Engineer: The target is an Hpt domain-containing protein from Halorhodospira: MSDHPVIDLEELLDNLGRDEQLADMLLERMQEDLPSRLAALREALEQGDPQAVHAISHPVKGALASVRAVEARECARRLDDAARTGDLQTAWGCLPELERAAERLEAAIDARRARTS

The starting design is an 81-residue minibinder: EEEEEEEEEVEELLTEEEREALEREKEAILKQARAVYEELSKVGNWSDAQALAIFLVRAGFRRLYRFFRERIRRRREEEEE

Backbone model:
């Protein structure tokens, strides 16, 4: 049972005064930046540096929370918590889950754009 | 949730002219938030830009509805005299 939609779009819109243009600006920037942030996260994990991992995962978690990407944010939260405690084995386990959630997030943003074009 | 109910109550008690003014001011707040977000996102402060945009909208709307709530309160006091 999952209570985590890919994006809680209604809540995102409510937080932004129902302004679709601002919501789309936030979502577009997420699409543009998230792939490079995940690549940097993987690189930091390969280097075995928990502080470097946290420095990337913490802002990623925050950005995902702001756009109400609930599924991806939960994955990022678990990875970030692991990095904060130096548990890179757990962080490595979270990374594929976060990457899959990011793919679903991108698909959801694409689907929204197709409906509004 | 509680803010949504308060805003709906305010809107129900406004005159048509007041509702039009409310919508104009909301649009001005949104324009400012969009502009601030656009500028801040250019410098790569991702979560900060998003948080600030949300804050500007929420705080601005809160102040705006407080102003109109006061106008309604004064109107009701005049009717009770």
């Amino acid at each position: 049972m999952s209570d985590h939609p890919v994006i809680d779009l209604e809540e995102l819109l409510d937080n932004l005064g129902r302004d679709e243009q601002l919501a789309d600006m936030l979502l577009e920037r997420m699409q543009e930046d998230l792939p490079s942030r995940l690549a940097a996260l993987r690189e930091a994990l390969e280097q075995g540096d928990p502080q470097a991992v946290h420095a990337i995962s913490h802002p990623v978690k925050g950005a995902l929370a702001s756009v109400r990407a609930v599924e991806a944010r939960e994955c990022a939260r678990r990875l970030d918590d692991a990095a904060r405690t130096g548990d890179l084995q757990t962080a490595w386990g979270c990374l594929p889950e976060l990457e899959r959630a990011a793919e679903r997030l991108e698909a959801a943003i694409d689907a929204r754009r197709a409906r509004t074009s | 949730e509680e803010e949504e109910e308060e805003e709906e109550e305010v809107e129900e008690l406004l005159t048509e002219e007041e509702r039009e003014a409310l919508e104009r001011e909301k649009e001005a707040i949104l324009k400012q938030a969009r502009a601030v977000y656009e500028e801040l996102s250019k410098v790569g402060n991702w979560s900060d830009a998003q948080a600030l945009a949300i804050f500007l909208v929420r705080a601005g709307f809160r102040r705006l509805y407080r102003f109109f709530r006061e106008r309604i309160r004064r109107r009701r006091e005049e009717e009770e005299e």

Where do they meet?

Analyst: Mainly, binder helices 2 and 3 cover a helical target surface, with hydrophobic Leu16, Leu22, Met25, Leu26, Met30, Ala63 and Val67 alongside charged Asp19, Arg29, Asp33 and Arg37. None of these binders has been made or tested; structures and binding effects alike are predictions.

Engineer: Evaluate the binder with valine in place of Arg34 and leucine in place of Ser47: better, worse or equivalent?

Analyst: Predicted to be far worse. Arg34, on helix 2, forms a salt bridge with target Asp19, while Ser47, on helix 3, touches target Gly62 and Ala63. Losing the bridge may matter, but the design has no reliable pose, and neither mutation is isolated.

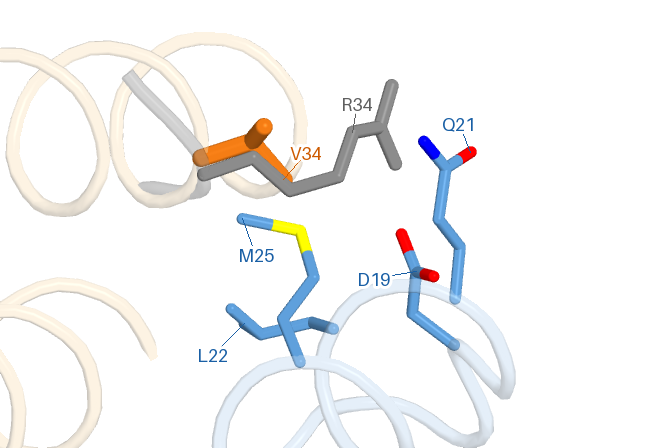
Valine in place of Arg34 near target Asp19 and Met25, with the old side chain gray, the new orange and target residues blue. Throughout, dashed lines are the polar contacts of just the one model drawn; only those that persist from model to model count as bonds in the text.

Engineer: Does alanine in place of Ser41, with leucine in place of Phe61, tend to improve or spoil binding?

Analyst: It tends to spoil predicted binding. Ser41 hydrogen-bonds to target Arg29, and Phe61 rests on target Gly17. Alanine lacks serine's hydroxyl, a possible cause, though the new contacts are uncertain.

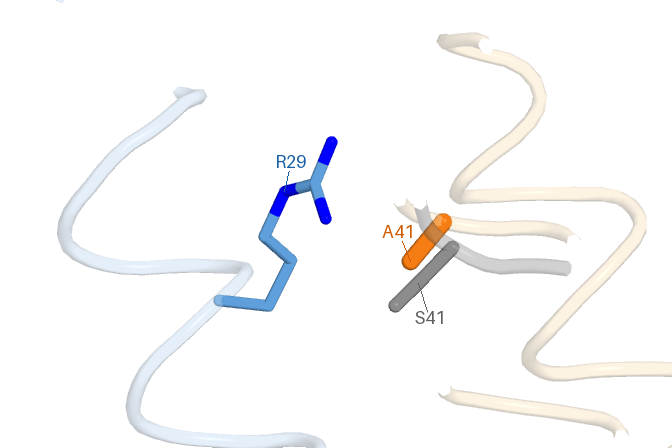
Alanine in place of Ser41 near target Arg29.

Engineer: Claim: lysine in place of Tyr37, with glutamate in place of Arg58, makes a better binder. Agree or disagree?

Analyst: Disagree; it is modelled as binding far worse. Tyr37 covers target Leu22, Met25 and Leu26, and Arg58 meets target Asn15. No dependable pose emerges, but lysine's charge probably suits that hydrophobic patch poorly.

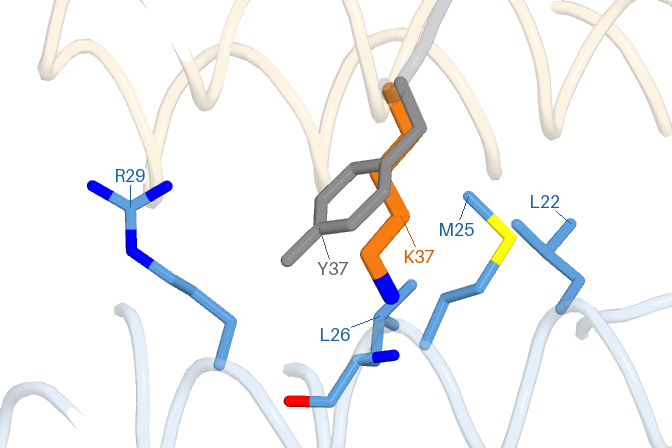
Lysine in place of Tyr37, overlaid on the earlier pose, near target Leu22, Met25 and Leu26.

Engineer: Does leucine in place of Gln50 outperform the parent sequence, our best so far?

Analyst: No, it is predicted to underperform. Gln50, on helix 3, lies against target Leu26, Ala63 and Ser66. Branched leucine may fit awkwardly, although its placement is unresolved.

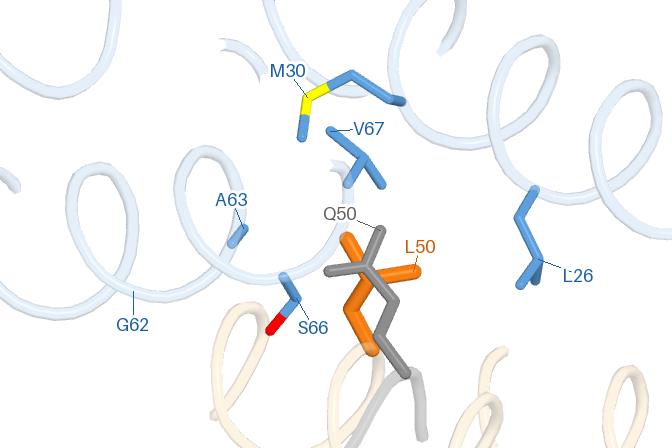
Leucine in place of Gln50 near target Leu26, Ala63 and Ser66.

Engineer: Evaluate methionine in place of Ile54.

Analyst: A far worse binder, by prediction. Ile54, on helix 3, touches target Ser66. Without a trustworthy new pose, the contacts don't explain so large a loss.

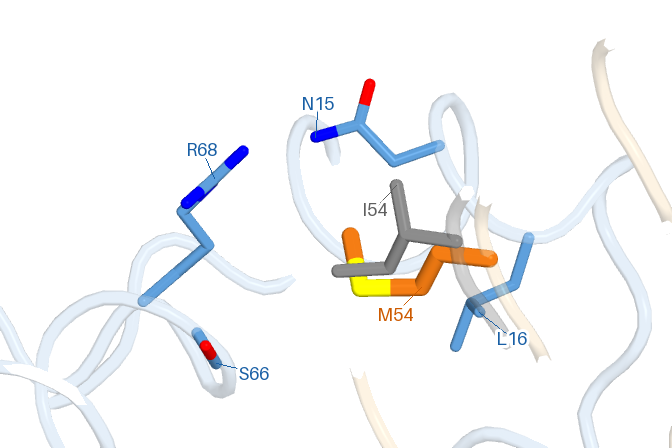
Methionine in place of Ile54 near target Leu16 and Ser66.

Engineer: Does aspartate in place of Arg58 improve or spoil binding?

Analyst: It is expected to spoil it badly. Arg58 touches target Asn15; aspartate's position is uncertain. Both designs with an acid here fare poorly, perhaps through repulsion from nearby target Asp14.

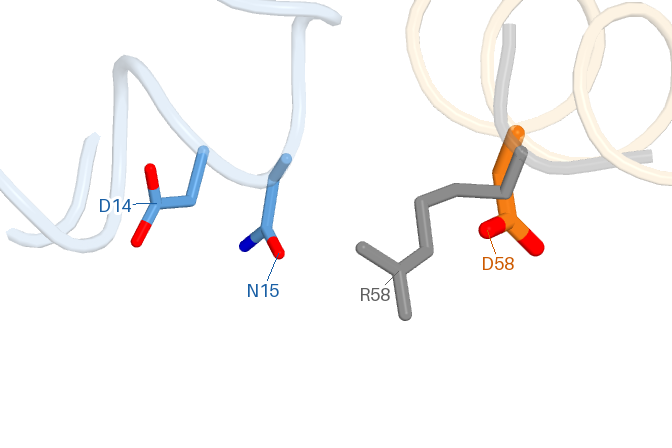
Aspartate in place of Arg58 near target Asp14 and Asn15.

Engineer: Claim: serine in place of Glu1, with glutamate in place of Ser47, beats the parent sequence.

Analyst: Agree, predicted binding improves, and this becomes the parent sequence. Glu47 keeps serine's contact with target Ala63 and adds a salt bridge to target Arg37. Position 1, previously without a steady partner, only grazes target Asp14. The bridge seems the likelier cause, though the mutations come together.

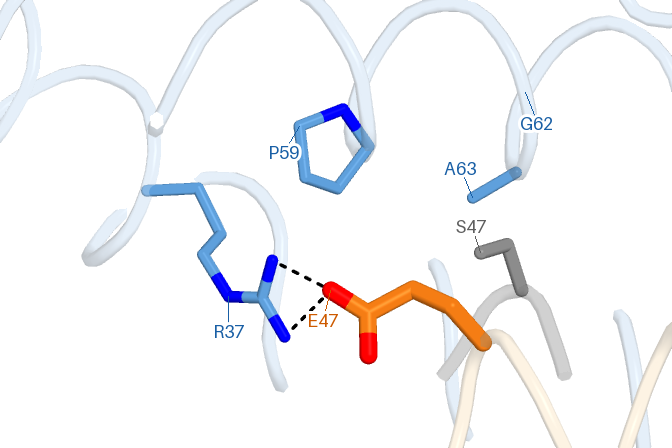
Glutamate in place of Ser47 near target Arg37 and Ala63.

Engineer: Is it correct that leucine in place of Arg34, with histidine in place of Gln50, outperforms that new parent?

Analyst: No, computed binding is far weaker, with no convincing pose. The mutations remove arginine's bridge to target Asp19 and the glutamine that now hydrogen-bonds to the backbone of target Ala63. Either replacement could be responsible.

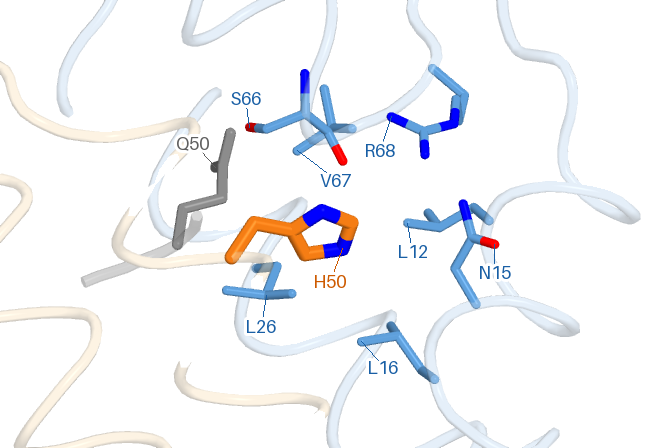
Histidine in place of Gln50 near target Leu26, Ser66 and Val67.

Engineer: Evaluate phenylalanine in place of Tyr37 with alanine in place of Gln50.

Analyst: A far better binder in the predictions, and both mutations carry forward. Tyr37 touches target Met25 and Leu26 in the parent; Phe37 also reaches target Leu22 and Arg29. Ala50 keeps only target Leu26, giving up glutamine's hydrogen bond. Shedding polar groups and bulk may let the hydrophobic faces settle together, but neither mutation can take sole credit.

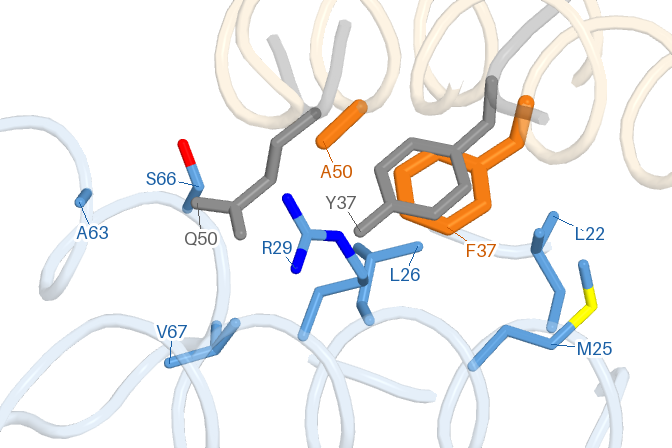
Phenylalanine in place of Tyr37 and alanine in place of Gln50 near target Met25, Leu26 and Ala63.

Engineer: Does phenylalanine in place of Leu30 help or harm binding?

Analyst: Seemingly neither, as modelled, so Leu30 stays. This helix 2 position keeps touching target Asp19 and gains target Gly17, while binder Phe37 loses target Leu22. The changes may cancel.

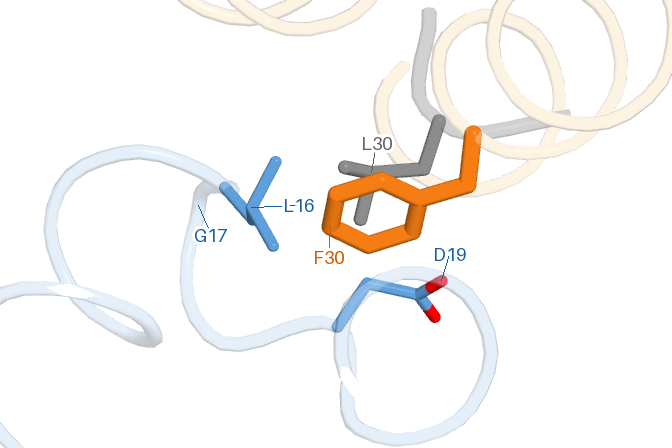
Phenylalanine in place of Leu30 near target Gly17 and Asp19.

Engineer: Claim: serine in place of Ala33, with alanine in place of Glu47, binds better.

Analyst: Disagree; it is predicted to be about equal, and neither is kept. Either residue at 33 just brushes target Leu22. Ala47 loses the bridge to target Arg37 but also removes a negative charge near target Asp33, plausibly an even trade.

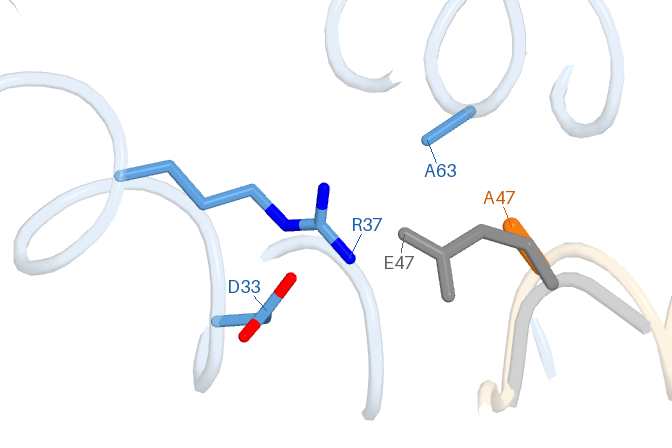
Alanine in place of Glu47 near target Asp33 and Arg37.

Engineer: Does leucine in place of Phe37, with tyrosine in place of Ala50, outperform the parent sequence?

Analyst: No, its predicted binding falls far short. Leu37 loses the ring's contact with target Arg29. Tyr50 reaches well beyond target Leu26, hydrogen-bonding to target Asp33, while binder Trp46 loses its own bond to that residue. Despite its added contacts, tyrosine may crowd the interface, though leucine could share the blame.

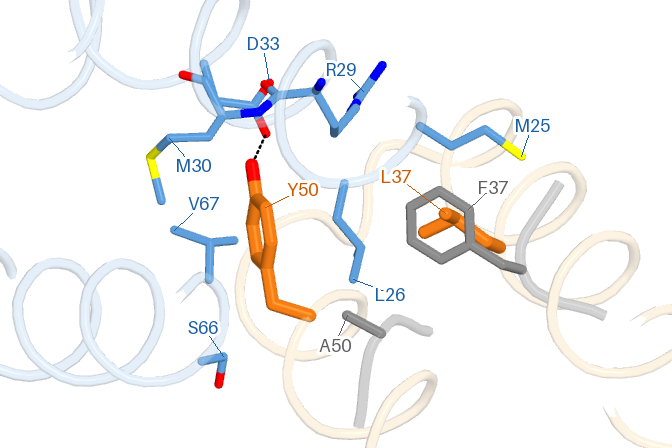
Tyrosine in place of Ala50 and leucine in place of Phe37 near target Leu26, Arg29 and Asp33.

Engineer: Evaluate tyrosine in place of Glu47 with glycine in place of Val57.

Analyst: Far worse, as computed. Tyr47 lies against target Arg37 without a salt bridge, and Gly57 abandons valine's contact with target Leu16. Since losing that bridge is tolerated with alanine, suspicion falls on glycine, which can also destabilize helix 3.

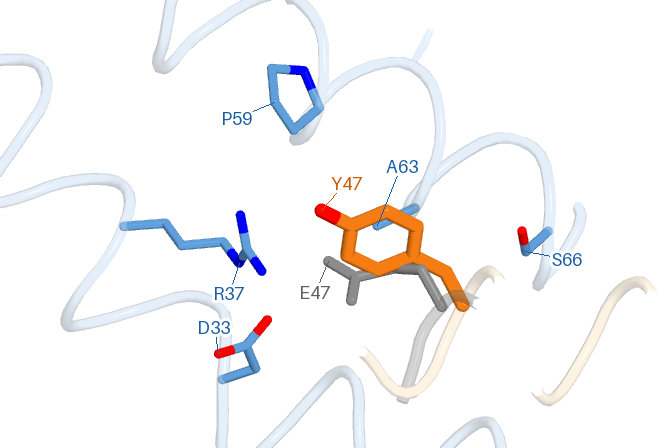
Tyrosine in place of Glu47 near target Arg37, Pro59 and Ala63.

Engineer: Does phenylalanine in place of Ala53, with leucine in place of Val57, improve or spoil binding?

Analyst: It spoils modelled binding severely. Ala53 hardly reaches target Leu22, whereas Phe53 presses on it and on target Leu16. Leu57 only skims that Leu16, where valine rests firmly. The combined bulk may disturb how helix 3 sits.

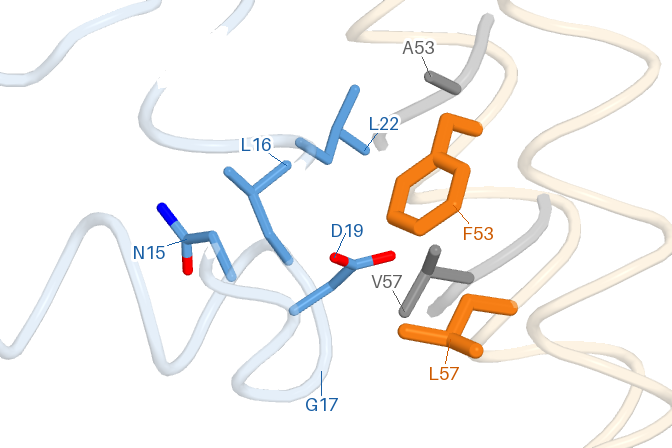
Leucine in place of Val57 and phenylalanine in place of Ala53 near target Leu16 and Leu22.

Engineer: Claim: phenylalanine in place of Trp46 makes a better binder.

Analyst: Agree, it is predicted to bind better and joins the parent sequence. On helix 3, Phe46 retains target Arg29, Met30, Ala63 and Val67, gains target Leu26, and gives up a hydrogen bond to target Asp33. The smaller, nonpolar ring probably fits this largely hydrophobic patch more neatly.

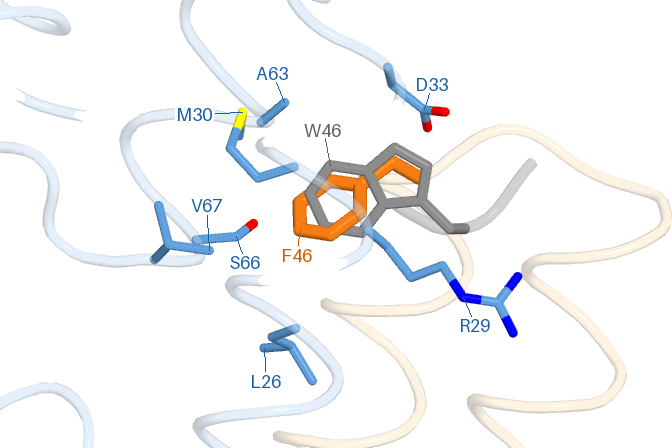
Phenylalanine in place of Trp46 near target Leu26, Met30 and Asp33.

Engineer: Is it correct that histidine in place of Phe37, with lysine in place of Glu38, outperforms this parent?

Analyst: No, it is expected to bind worse. His37 keeps target Met25 and Leu26 but exchanges target Arg29 for Leu22. Position 38 scarcely meets target Met25 either way, so the more polar ring is the likelier cause.

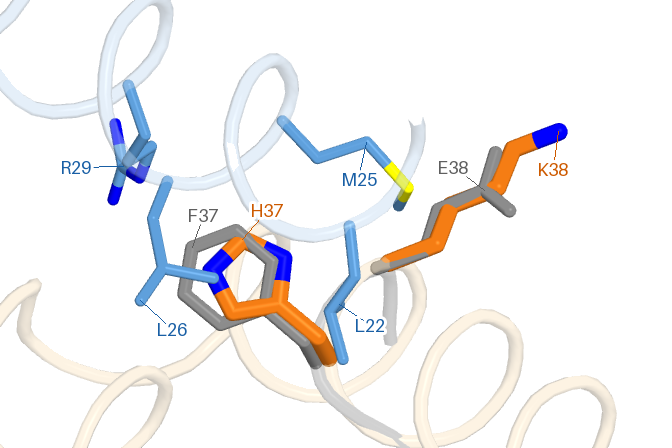
Histidine in place of Phe37 and lysine in place of Glu38 near target Met25 and Leu26.

Engineer: Evaluate aspartate in place of Glu4 with methionine in place of Arg34.

Analyst: A worse binder, by prediction. Position 4, on helix 1, remains an acid near target Asp14. Met34 preserves arginine's packing against target Gln21, Leu22 and Met25 but cannot bridge to target Asp19, suggesting that the charge matters.

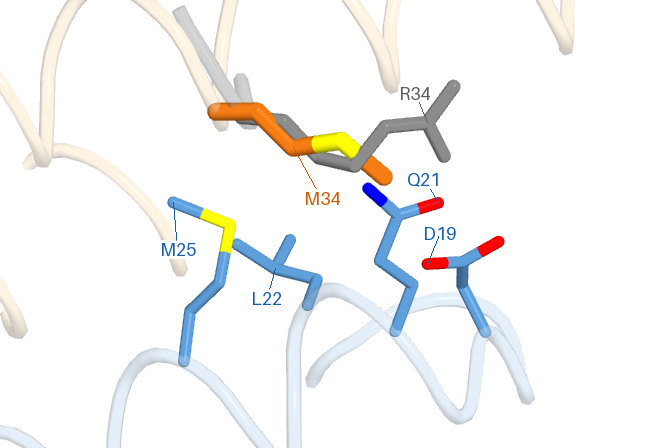
Methionine in place of Arg34 near target Asp19, Gln21 and Met25.

Engineer: Does methionine in place of Leu30, with histidine in place of Phe37, help or harm?

Analyst: It greatly harms predicted binding. Methionine keeps target Asp19 and adds target Leu16, while His37 again trades target Arg29 for Leu22. Histidine's polarity is again suspect, but the contacts don't explain the steeper drop.

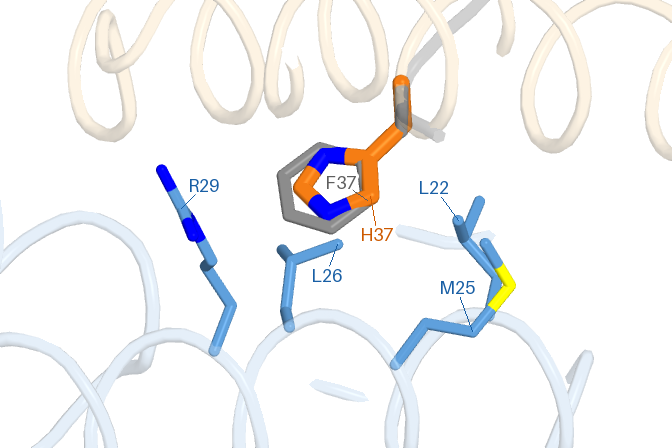
Histidine in place of Phe37 near target Leu22, Leu26 and Arg29.

Engineer: Claim: glycine in place of Glu4, with leucine in place of Phe61, beats the parent sequence.

Analyst: Disagree; computed binding is about equal, so the parent stands. Gly4 removes a like charge near target Asp14, and Leu61 loosens the contact with target Gly17. These effects may be small or offsetting.

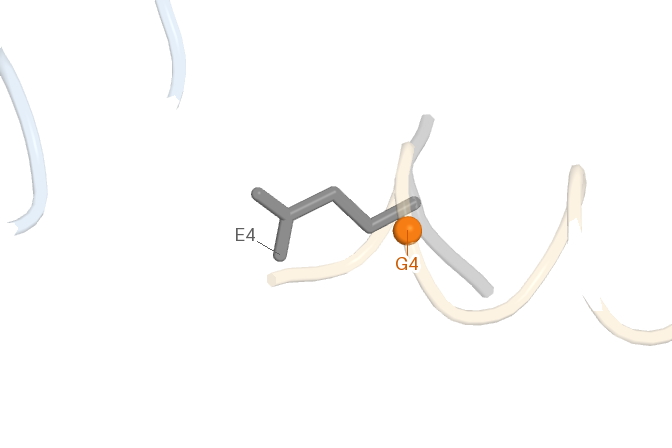
Glycine in place of Glu4, with the old binder overlaid on the new pose.

Engineer: Which design is best overall?

Analyst: The one carrying Ser1, Phe37, Phe46, Glu47 and Ala50, predicted to bind far better than the start, with a confidently modelled interface: SEEEEEEEEVEELLTEEEREALEREKEAILKQARAVFEELSKVGNFEDAAALAIFLVRAGFRRLYRFFRERIRRRREEEEE

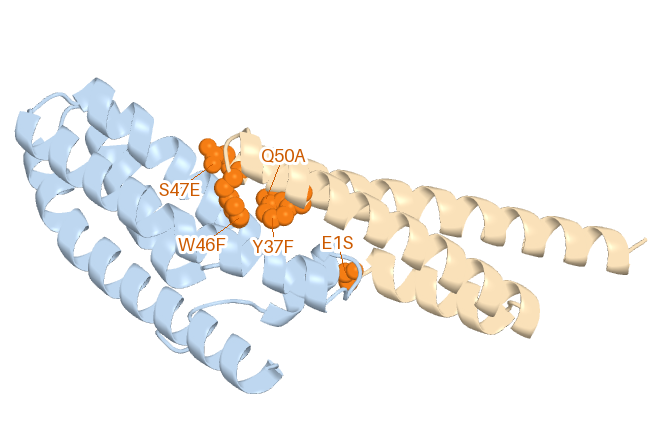
The final complex, with the target pale blue, the binder pale orange and side chains that differ from the start as orange spheres.

Engineer: What does this target want from a binder?

Analyst: The predictions favor nonpolar rings at binder positions 37 and 46, with a small alanine at 50, all meeting target Leu26. Around them, they favor Arg34 paired with target Asp19, a compact Val57 against target Leu16, and probably Ser41 and Arg58 hydrogen-bonding to target Arg29 and Asn15, respectively. Binder Glu47 pairs with target Arg37, although alanine appears tolerable there.

They disfavor methionine at binder position 54 and acids at 58. On evidence from paired mutations, they also disfavor lysine or histidine at 37, uncharged residues at 34, glycine at 57, and bulky rings at 50 or 53, even when those rings add contacts.